Side-chain swaps in a nanobody against a putative DNA-binding domain-containing protein from Colwellia

The target is a putative DNA-binding domain-containing protein from the bacterium Colwellia, and the sequence used may cover only one domain. Its site combines nonpolar helical surfaces, an exposed strand edge and loops bearing several aspartates. The binder is a nanobody (VHH).

Target sequence: MTTLAELQTNFIHDCLSGSLTADNTLMANDLNTQLISAQGLMGIYQSSAIANITNSLSLSYPVIEKLVGKDFFQVMCKPYIVKHWPTSGNMDDYGEYFSSFLAEFEQVRHLSYLEDVAQLEWRFHQSSLANDNSYFDWARLAKVASSETLTFLLSPSVSIMCSTMPVDKVWLMNQMNAPENIELSLDGDGDSDTYIVLFRQGLKTEMMTVDESEFTFLQSIENGLNFETAIESAKAVDADIAIDHCLKKYIELGIISGFSI

Starting nanobody sequence: QVQLVETGGGLVQPGGSLRLSCAASGFIFSISIMGWARQVPGKGLEWVSYILPGGIIGYQDSVKGRFTISRDNAKSTVYLQMNSLKPEDTAVYYCATGQWVGRNRVEIESWGQGTQVTVSS

The predicted pose of the binder on its target:
Amino acid sequence: MTTLAELQTNFIHDCLSGSLTADNTLMANDLNTQLISAQGLMGIYQSSAIANITNSLSLSYPVIEKLVGKDFFQVMCKPYIVKHWPTSGNMDDYGEYFSSFLAEFEQVRHLSYLEDVAQLEWRFHQSSLANDNSYFDWARLAKVASSETLTFLLSPSVSIMCSTMPVDKVWLMNQMNAPENIELSLDGDGDSDTYIVLFRQGLKTEMMTVDESEFTFLQSIENGLNFETAIESAKAVDADIAIDHCLKKYIELGIISGFSI
Amino acid sequence: QVQLVETGGGLVQPGGSLRLSCAASGFIFSISIMGWARQVPGKGLEWVSYILPGGIIGYQDSVKGRFTISRDNAKSTVYLQMNSLKPEDTAVYYCATGQWVGRNRVEIESWGQGTQVTVSS
Repeated sequence: MTTLAELQTNFIHDCLSGSLTADNTLMANDLNTQLISAQGLMGIYQSSAIANITNSLSLSYPVIEKLVGKDFFQVMCKPYIVKHWPTSGNMDDYGEYFSSFLAEFEQVRHLSYLEDVAQLEWRFHQSSLANDNSYFDWARLAKVASSETLTFLLSPSVSIMCSTMPVDKVWLMNQMNAPENIELSLDGDGDSDTYIVLFRQGLKTEMMTVDESEFTFLQSIENGLNFETAIESAKAVDADIAIDHCLKKYIELGIISGFSI
Repeated sequence: QVQLVETGGGLVQPGGSLRLSCAASGFIFSISIMGWARQVPGKGLEWVSYILPGGIIGYQDSVKGRFTISRDNAKSTVYLQMNSLKPEDTAVYYCATGQWVGRNRVEIESWGQGTQVTVSS
């Protein structure tokens, strides 16, 4: 015996697949009033489901929603939802492909900064949901006899990205406590890309910008390169990088939470 | 088709003020980079100021503190309030759209016919 909740779930699933529309056509001549009521009920469930899924996307992508506006966001989410059907009731991972969708969606694909803002927002979302960081074991590190195979480990909450656009400032300006304006100097800007580290410190996800040499160091660690190789890669970008200072900072912030030998 | 129509230029004495307006159509204004450019002899068009969706604003150093850019998304209009005008500000001013091109730089993408601003005693 199917429960009421299961019957309602199966009905919504059939609406999304279009099965009910085909079946109702065969019955229309004899039950026209019932067919109208079934089609009306179907429209209510479809509209409610799309609204709920759109709300989930707006929670994951609030900066994109603010940038394009609520009405346009709702219209834009419909083709995304059709292409990327929810497969479970757990919506924590729903929306992973939204940045790729923005890159291809005809009305906005020429605005390439939306793709990178969506990537930043998704990484922020994932960092919030990541496993807790381990405590760094300084005593164990002090006993390491050789750095030849020493490999540091980024914490589970850490994500790094690079953008050719100031997506960190776009994100900051769209927070609830944003400054009234961020002003840029046109005569001095554009010397480098934007390099971002996302990490969780306690319950709060943080965003930090770093220079290219620090980013190269962290990227080498993310790729599993040993400490000596990571140093060489960073120094190829900036020979004056203060590796000891950077490493201490990353451990204290919980960006690096372990190592292997 | 992108259309940008500038108004508000004219002749003004040094120290005076002008307000430029630009009516925009043919694209999604609210998510576009908008700004004002001027013709610099020997260098082509240069940004004077631009404004991003969400309120990030760029100013050329020579106009910072004197010029104020703003936008009204409901009217698809961008404004430039120009105060404390100097003879060096004399130029044709173009309303323009921008595109990111890397290294945190914005290039001028499309522009209007321009409006003349002349600062002379």

Numbering is sequential along each chain and follows no antibody scheme. All structures and binding changes are computed, and none is measured in the laboratory. Each variant is built on, and compared with, the best design so far, called the incumbent.

In the starting model, the binder's CDR1 rests against target Val68, Phe72, Gln107 and Leu111. CDR2 meets the helix carrying target Val170 and Met173 and pairs with the strand at Ile182 to Leu184. CDR3 covers target Tyr113, Met165 and Pro166.

(1) According to the structural model, p.Ile28Leu/p.Gly54Pro/p.Trp100Phe greatly increases binding. Binder Leu28 keeps isoleucine's contacts with target Phe72 and Gln107, and Phe100 keeps tryptophan's with target Tyr113, Met165 and Pro166. Pro54 settles against target Met173, which glycine only grazes, and binder Gly55 gains backbone pairing with target Ile182. Proline may stiffen CDR2, but no swap can be credited alone. All three are carried forward.

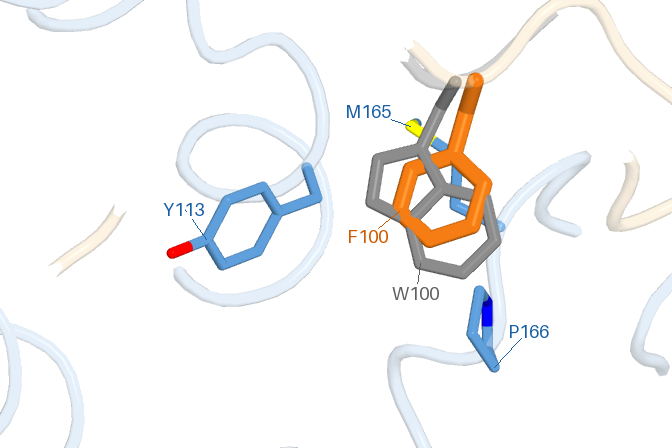
Close-up of p.Trp100Phe beside target Tyr113, Met165 and Pro166, with the old side chain gray, the new one orange and target residues blue. Here and below, any dashes link polar atoms that lie close in one sampled model; the discussion ignores those that don't recur across predictions.

(2) Binding is evaluated for p.Phe100Leu/p.Asn104Asp, which is predicted to hurt it severely. The model cannot place this binder reliably, so its contacts are unknown. In the incumbent, binder Asn104 hydrogen-bonds to target Thr164, Met165, Ser192 and Thr194. Aspartate would bring negative charge near an acidic loop, while leucine removes the ring at binder position 100. Either could be responsible, and neither is kept.

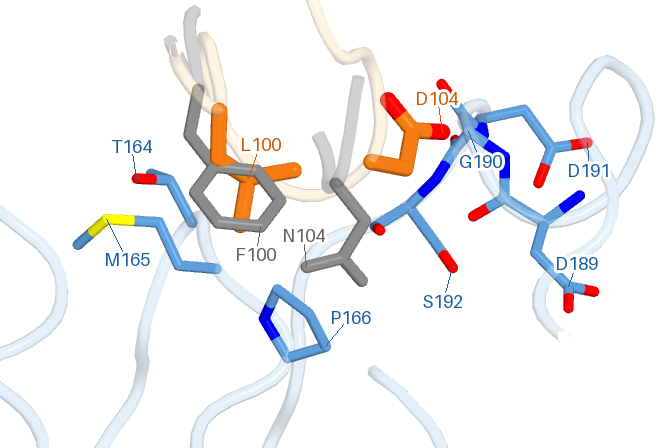
Swaps p.Phe100Leu/p.Asn104Asp, overlaid on the incumbent's pose, near target Thr164, Met165, Pro166 and Asp191.

(3) With p.Asn104Phe, binding is expected to decrease relative to the incumbent. Binder Phe104 lies against target Gly190 and gives up all of asparagine's hydrogen bonds, while neighboring Arg103 loses contacts with target Asp191 and Asp193. This single swap suggests that a small polar side chain suits the position better than a bulky ring. Asn104 stays.

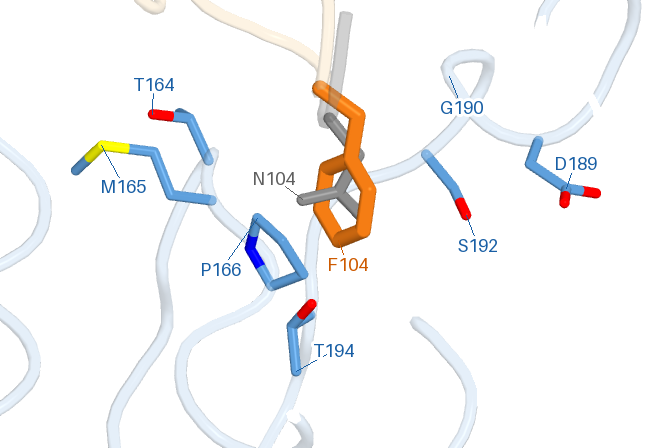
Swap p.Asn104Phe with target Thr164, Met165, Gly190, Ser192 and Thr194.

(4) For p.Gly55Arg/p.Phe100Trp/p.Asn104Arg, predicted binding is down against the incumbent. Binder Arg55 adds contacts with target Met173, Glu180 and Asn181, and Trp100 exchanges target Tyr113 for Thr164. Arg104, like phenylalanine before it, loses asparagine's hydrogen bonds and rests on target Gly190. That shared loss is a plausible cause, though not isolated here. The incumbent stands.

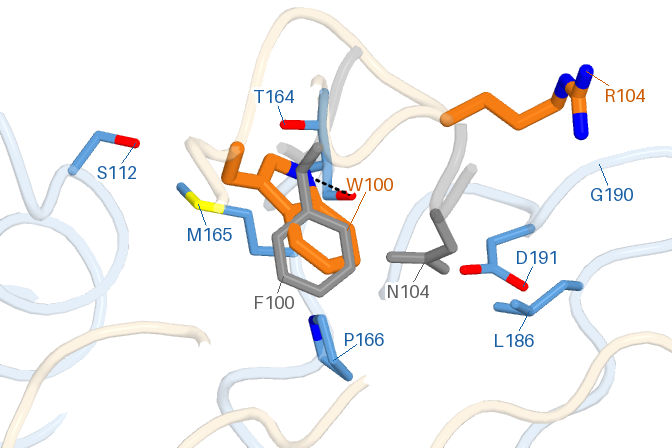
Swaps p.Phe100Trp/p.Asn104Arg with target Thr164, Met165, Pro166 and Gly190.

(5) In the model, p.Tyr59Glu/p.Gln99Asp/p.Phe100Val sharply decreases binding. Where tyrosine makes little contact, binder Glu59 pairs through its backbone with target Leu184 and Leu186 but brings its charge close to Glu183. Asp99 hydrogen-bonds to target Ser112 instead of the His110 backbone. Val100 reaches only target Met165, leaving Tyr113 and Pro166. Repulsion and lost nonpolar contact may both contribute, and the swaps are dropped.

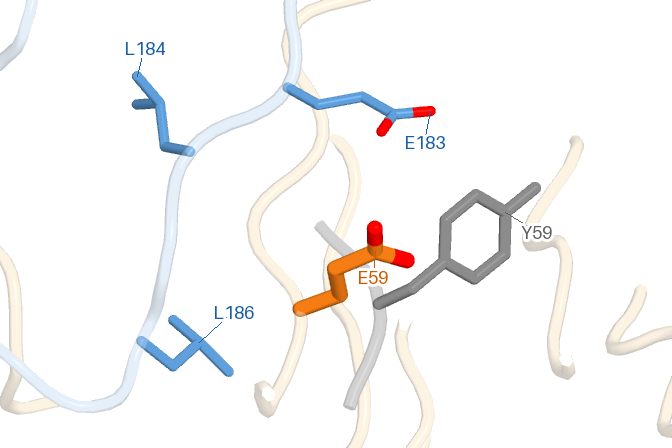
Swap p.Tyr59Glu with target Glu183, Leu184 and Leu186.

(6) Evaluation of p.Leu28Arg/p.Leu52Pro/p.Phe100Ile predicts that it badly hurts binding, and no dependable complex emerges. The swaps replace the binder's nonpolar partners for target Phe72 (Leu28), Tyr113 (Leu52) and the patch around Met165 (Phe100). Every variant with an aliphatic residue at position 100 fares much worse, which hints at a need for a ring, although each carries other swaps. The incumbent is unchanged.

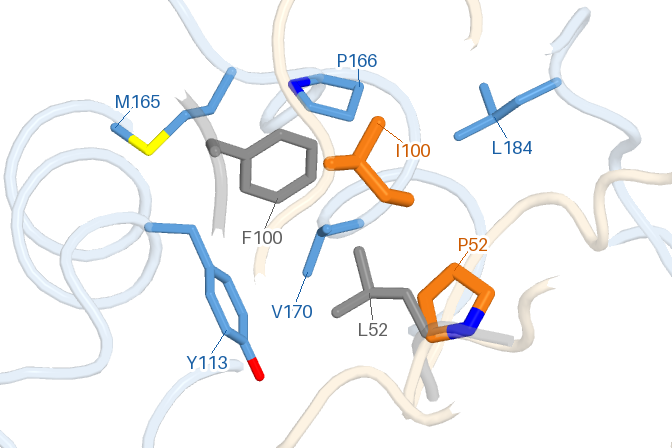
Swaps p.Leu52Pro/p.Phe100Ile, overlaid on the incumbent's pose, near target Tyr113, Met165, Pro166 and Val170.

(7) Once p.Arg103Tyr is introduced, binding is expected to fall. Binder Arg103 engages target Asp191 and Asp193. Tyrosine instead lies against target Met165, Pro166, Lys169 and Thr194, with hydrogen bonds that include Asp168 and Lys169. Meanwhile binder Asn104 loses its bond to target Thr194. The new contacts apparently do not make up for removing a positive charge beside the acidic loop. Arg103 is retained.

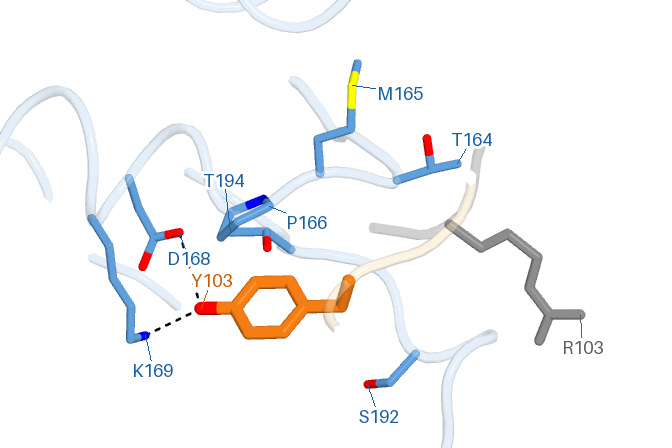
Swap p.Arg103Tyr, with the old binder overlaid on the new pose, near target Met165, Pro166, Asp168 and Lys169.

(8) With p.Ser32Arg/p.Tyr50Val/p.Phe100Trp on the binder, computed binding is lower. Arg32 gains a hydrogen bond to target His110, where serine only brushes Leu111. The smaller Val50 keeps target Leu186 but loses Leu184, and Trp100 moves from Tyr113 toward Leu184. This rearranged nonpolar contact may outweigh the new bond. None of the swaps is adopted.

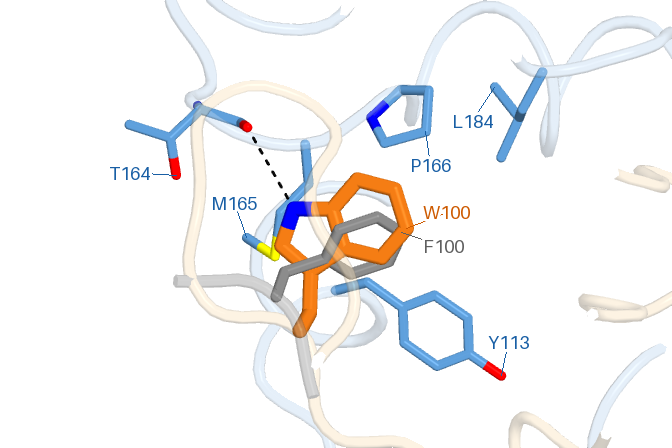
Swap p.Phe100Trp with target Tyr113, Met165, Pro166 and Leu184.

(9) The structural model indicates that p.Ser30Gln/p.Gly55Asn increases binding. Binder Ser30 scarcely reaches target Leu67, whereas the longer Gln30 hydrogen-bonds to the Val68 backbone. Asn55 preserves glycine's pairing with target Ile182, adds a bond to the Glu180 backbone and touches Asn181. Neutral amides suit exposed backbone groups, though the separate contributions are unknown. This variant becomes the incumbent.

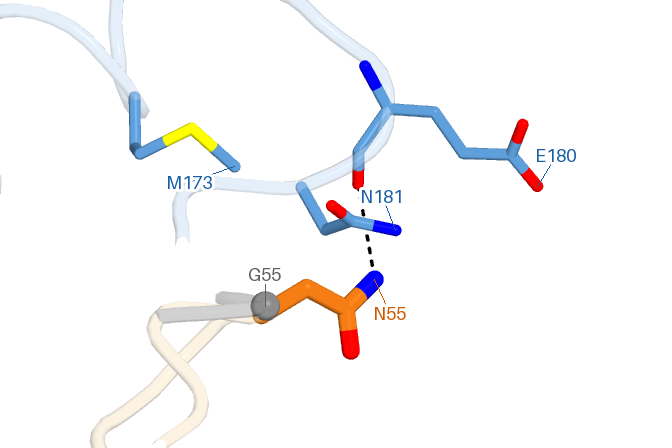
Swap p.Gly55Asn with target Met173, Glu180 and Asn181.

(10) Binding is assessed for p.Ile56Leu/p.Phe100Trp, which is predicted to weaken it. Binder Leu56 keeps isoleucine's contacts with target Lys169, Val170, Met173 and Leu184 and adds Ile182. Trp100 touches the same residues as phenylalanine. These contacts do not explain the decline, and both swaps are discarded.

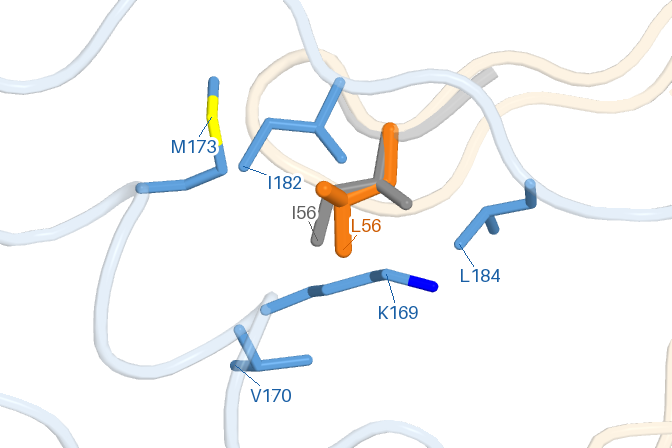
Swap p.Ile56Leu with target Lys169, Val170, Met173, Ile182 and Leu184.

(11) For p.Ile31Asp, binding is expected to stay about level with the incumbent. Binder Asp31 loses isoleucine's contacts with target Leu67 and Val68 but keeps Leu111 and the backbone hydrogen bond to Tyr113. Gains elsewhere, including a bond from binder Gln30 to the target Leu67 backbone, may compensate. A large nonpolar side chain seems dispensable here, but the incumbent keeps its place.

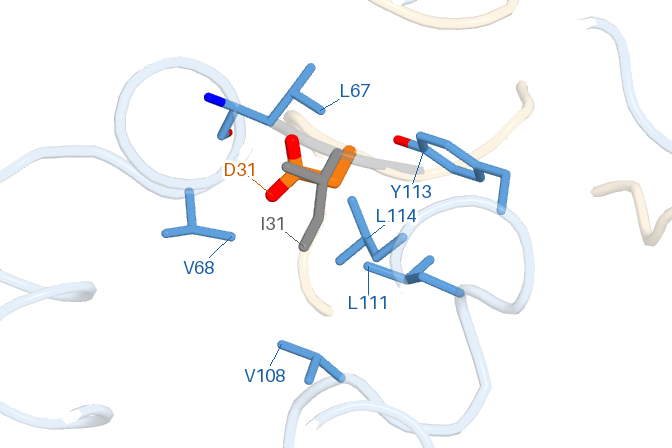
Swap p.Ile31Asp with target Leu67, Val68, Leu111 and Tyr113.

(12) With p.Ile56Phe on the binder, predicted binding is far down. The ring keeps target Val170, Met173 and Leu184 and gains Ile182, but loses Lys169. Binder Asn55 and Arg103 also lose hydrogen bonds to the target. Phenylalanine is probably too bulky for this space between helix and strand, and so displaces other contacts. Ile56 stays.

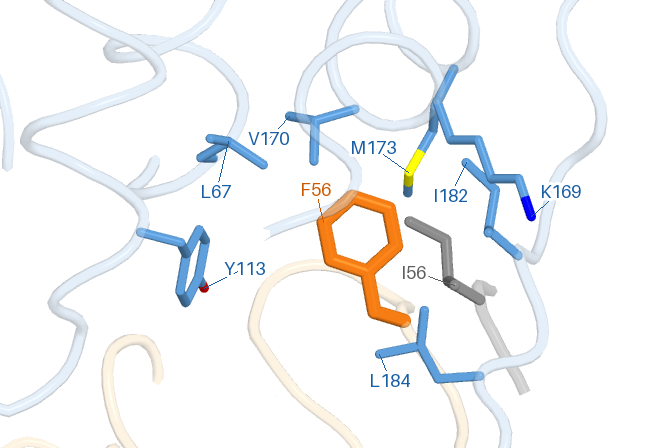
Swap p.Ile56Phe with target Lys169, Val170, Met173, Ile182 and Leu184.

(13) According to the model, p.Pro54Asn/p.Phe100Trp decreases binding. Both binder positions keep their target partners, Met173 for Asn54 and Tyr113, Met165 and Pro166 for Trp100. However, binder Ile31 loses target Leu67, and Asn55 loses its bond to Glu180. A looser CDR2 or the larger ring could be the cause. The incumbent remains.

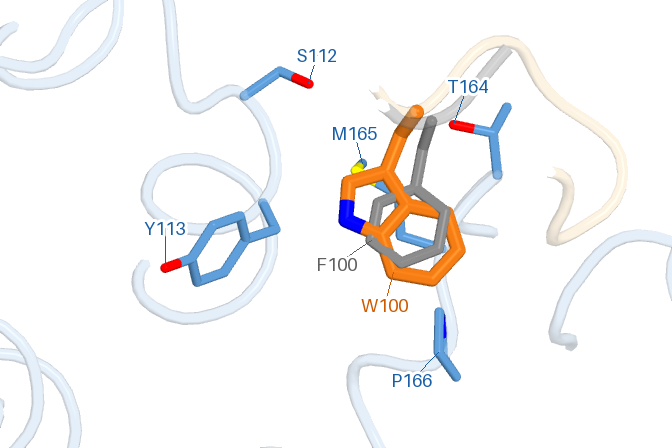
Swap p.Phe100Trp with target Tyr113, Thr164, Met165 and Pro166.

(14) Evaluated alone, p.Leu52Tyr is predicted to hurt binding. Binder Leu52 bridges target Tyr113 and Val170, whereas tyrosine keeps Val170 and exchanges Tyr113 for Pro166. The compact aliphatic side chain appears to fit better. Binder Tyr59 and Asp61 gain hydrogen bonds to target Leu186 and Ser185, respectively, without rescuing the variant, so Leu52 is kept.

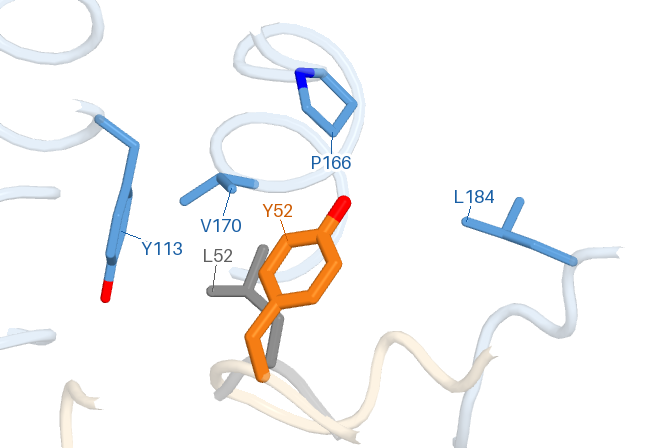
Swap p.Leu52Tyr with target Tyr113, Pro166, Val170 and Leu184.

(15) Once p.Ile31Pro is considered, binding is expected to increase. Binder Pro31 retains target Val68, Leu111 and the backbone bond to Tyr113, while the Leu67 contact passes to binder Pro53. Gln30 gains a bond to the target Lys66 backbone. Since aspartate is also tolerated here, the benefit may come from proline fixing the shape of CDR1 more than from hydrophobicity. Pro31 is carried forward.

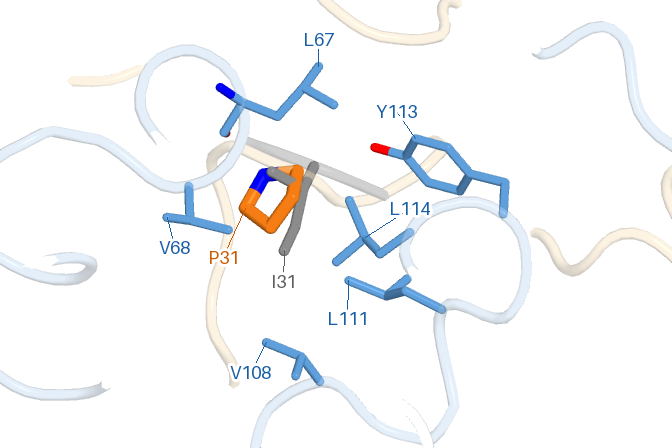
Swap p.Ile31Pro with target Leu67, Val68, Leu111 and Tyr113.

(16) For p.Pro31Glu/p.Pro53Lys/p.Pro54Gly, computed binding is steeply down, and the binder's placement is too uncertain to read contacts. In the incumbent, these prolines meet target Val68 and Leu111 (Pro31), Leu67 (Pro53) and Met173 (Pro54). Replacing them plausibly loosens both loops and sets charges against nonpolar surface. The swaps are not kept.

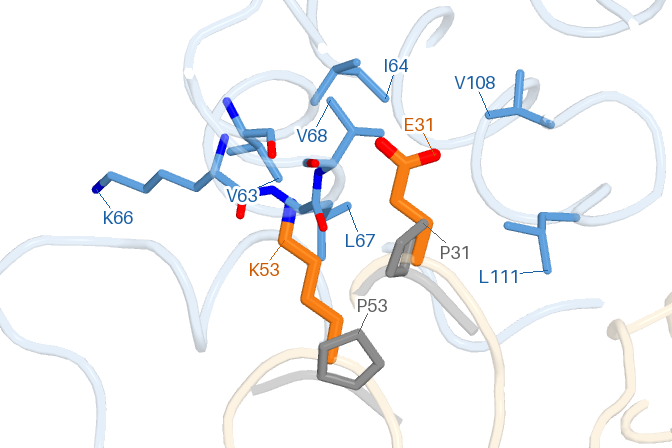
Swaps p.Pro31Glu/p.Pro53Lys, overlaid on the incumbent's pose, near target Leu67, Val68 and Leu111.

The best design overall is variant 15, which carries p.Ile28Leu/p.Ser30Gln/p.Ile31Pro/p.Gly54Pro/p.Gly55Asn/p.Trp100Phe. Its interface is modelled with confidence, and its predicted binding is far better than that of the starting nanobody.

Final nanobody sequence: QVQLVETGGGLVQPGGSLRLSCAASGFLFQPSIMGWARQVPGKGLEWVSYILPPNIIGYQDSVKGRFTISRDNAKSTVYLQMNSLKPEDTAVYYCATGQFVGRNRVEIESWGQGTQVTVSS

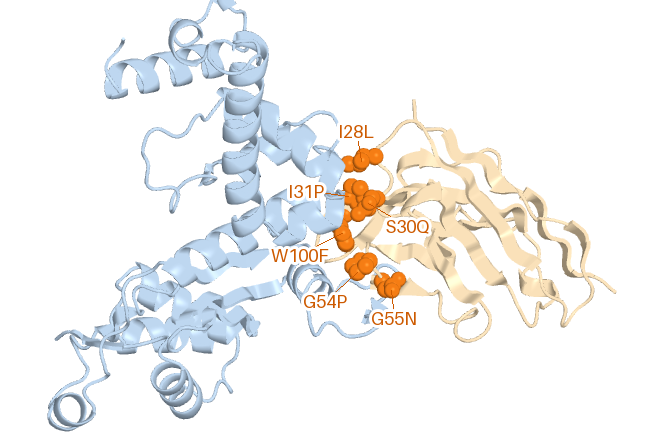
The whole final complex, with the target pale blue, the binder pale orange and side chains that differ from the start shown as orange spheres.

Against this target, the predictions favor compact nonpolar side chains at the center of the interface. Binder Ile56 sits between target Val170, Met173 and Leu184, Leu52 meets Tyr113 and Val170, and Pro31 covers Val68 and Leu111. Phe100 lies over target Tyr113, Met165 and Pro166 and is the preferred residue there, although no variant changes it alone. Leu28, Pro53 and Pro54 meet target Phe72, Leu67 and Met173, respectively, with less direct evidence for each.

Around this center, the predictions favor polar partners: binder Asn104 at target Thr164, Arg103 in a salt bridge with Asp193 and, as a pair, Gln30 and Asn55. The backbones of binder Asn55 and Ile57 pair with the target strand at Ile182 and Leu184. The swaps to avoid are aromatic residues at binder positions 52, 56, 103 and 104, above all at 56. More tentatively, the predictions disfavor aliphatic residues or tryptophan at 100, added negative charge near the target's acidic residues, and removal of the loop prolines. Additional contacts alone do not ensure better predicted binding.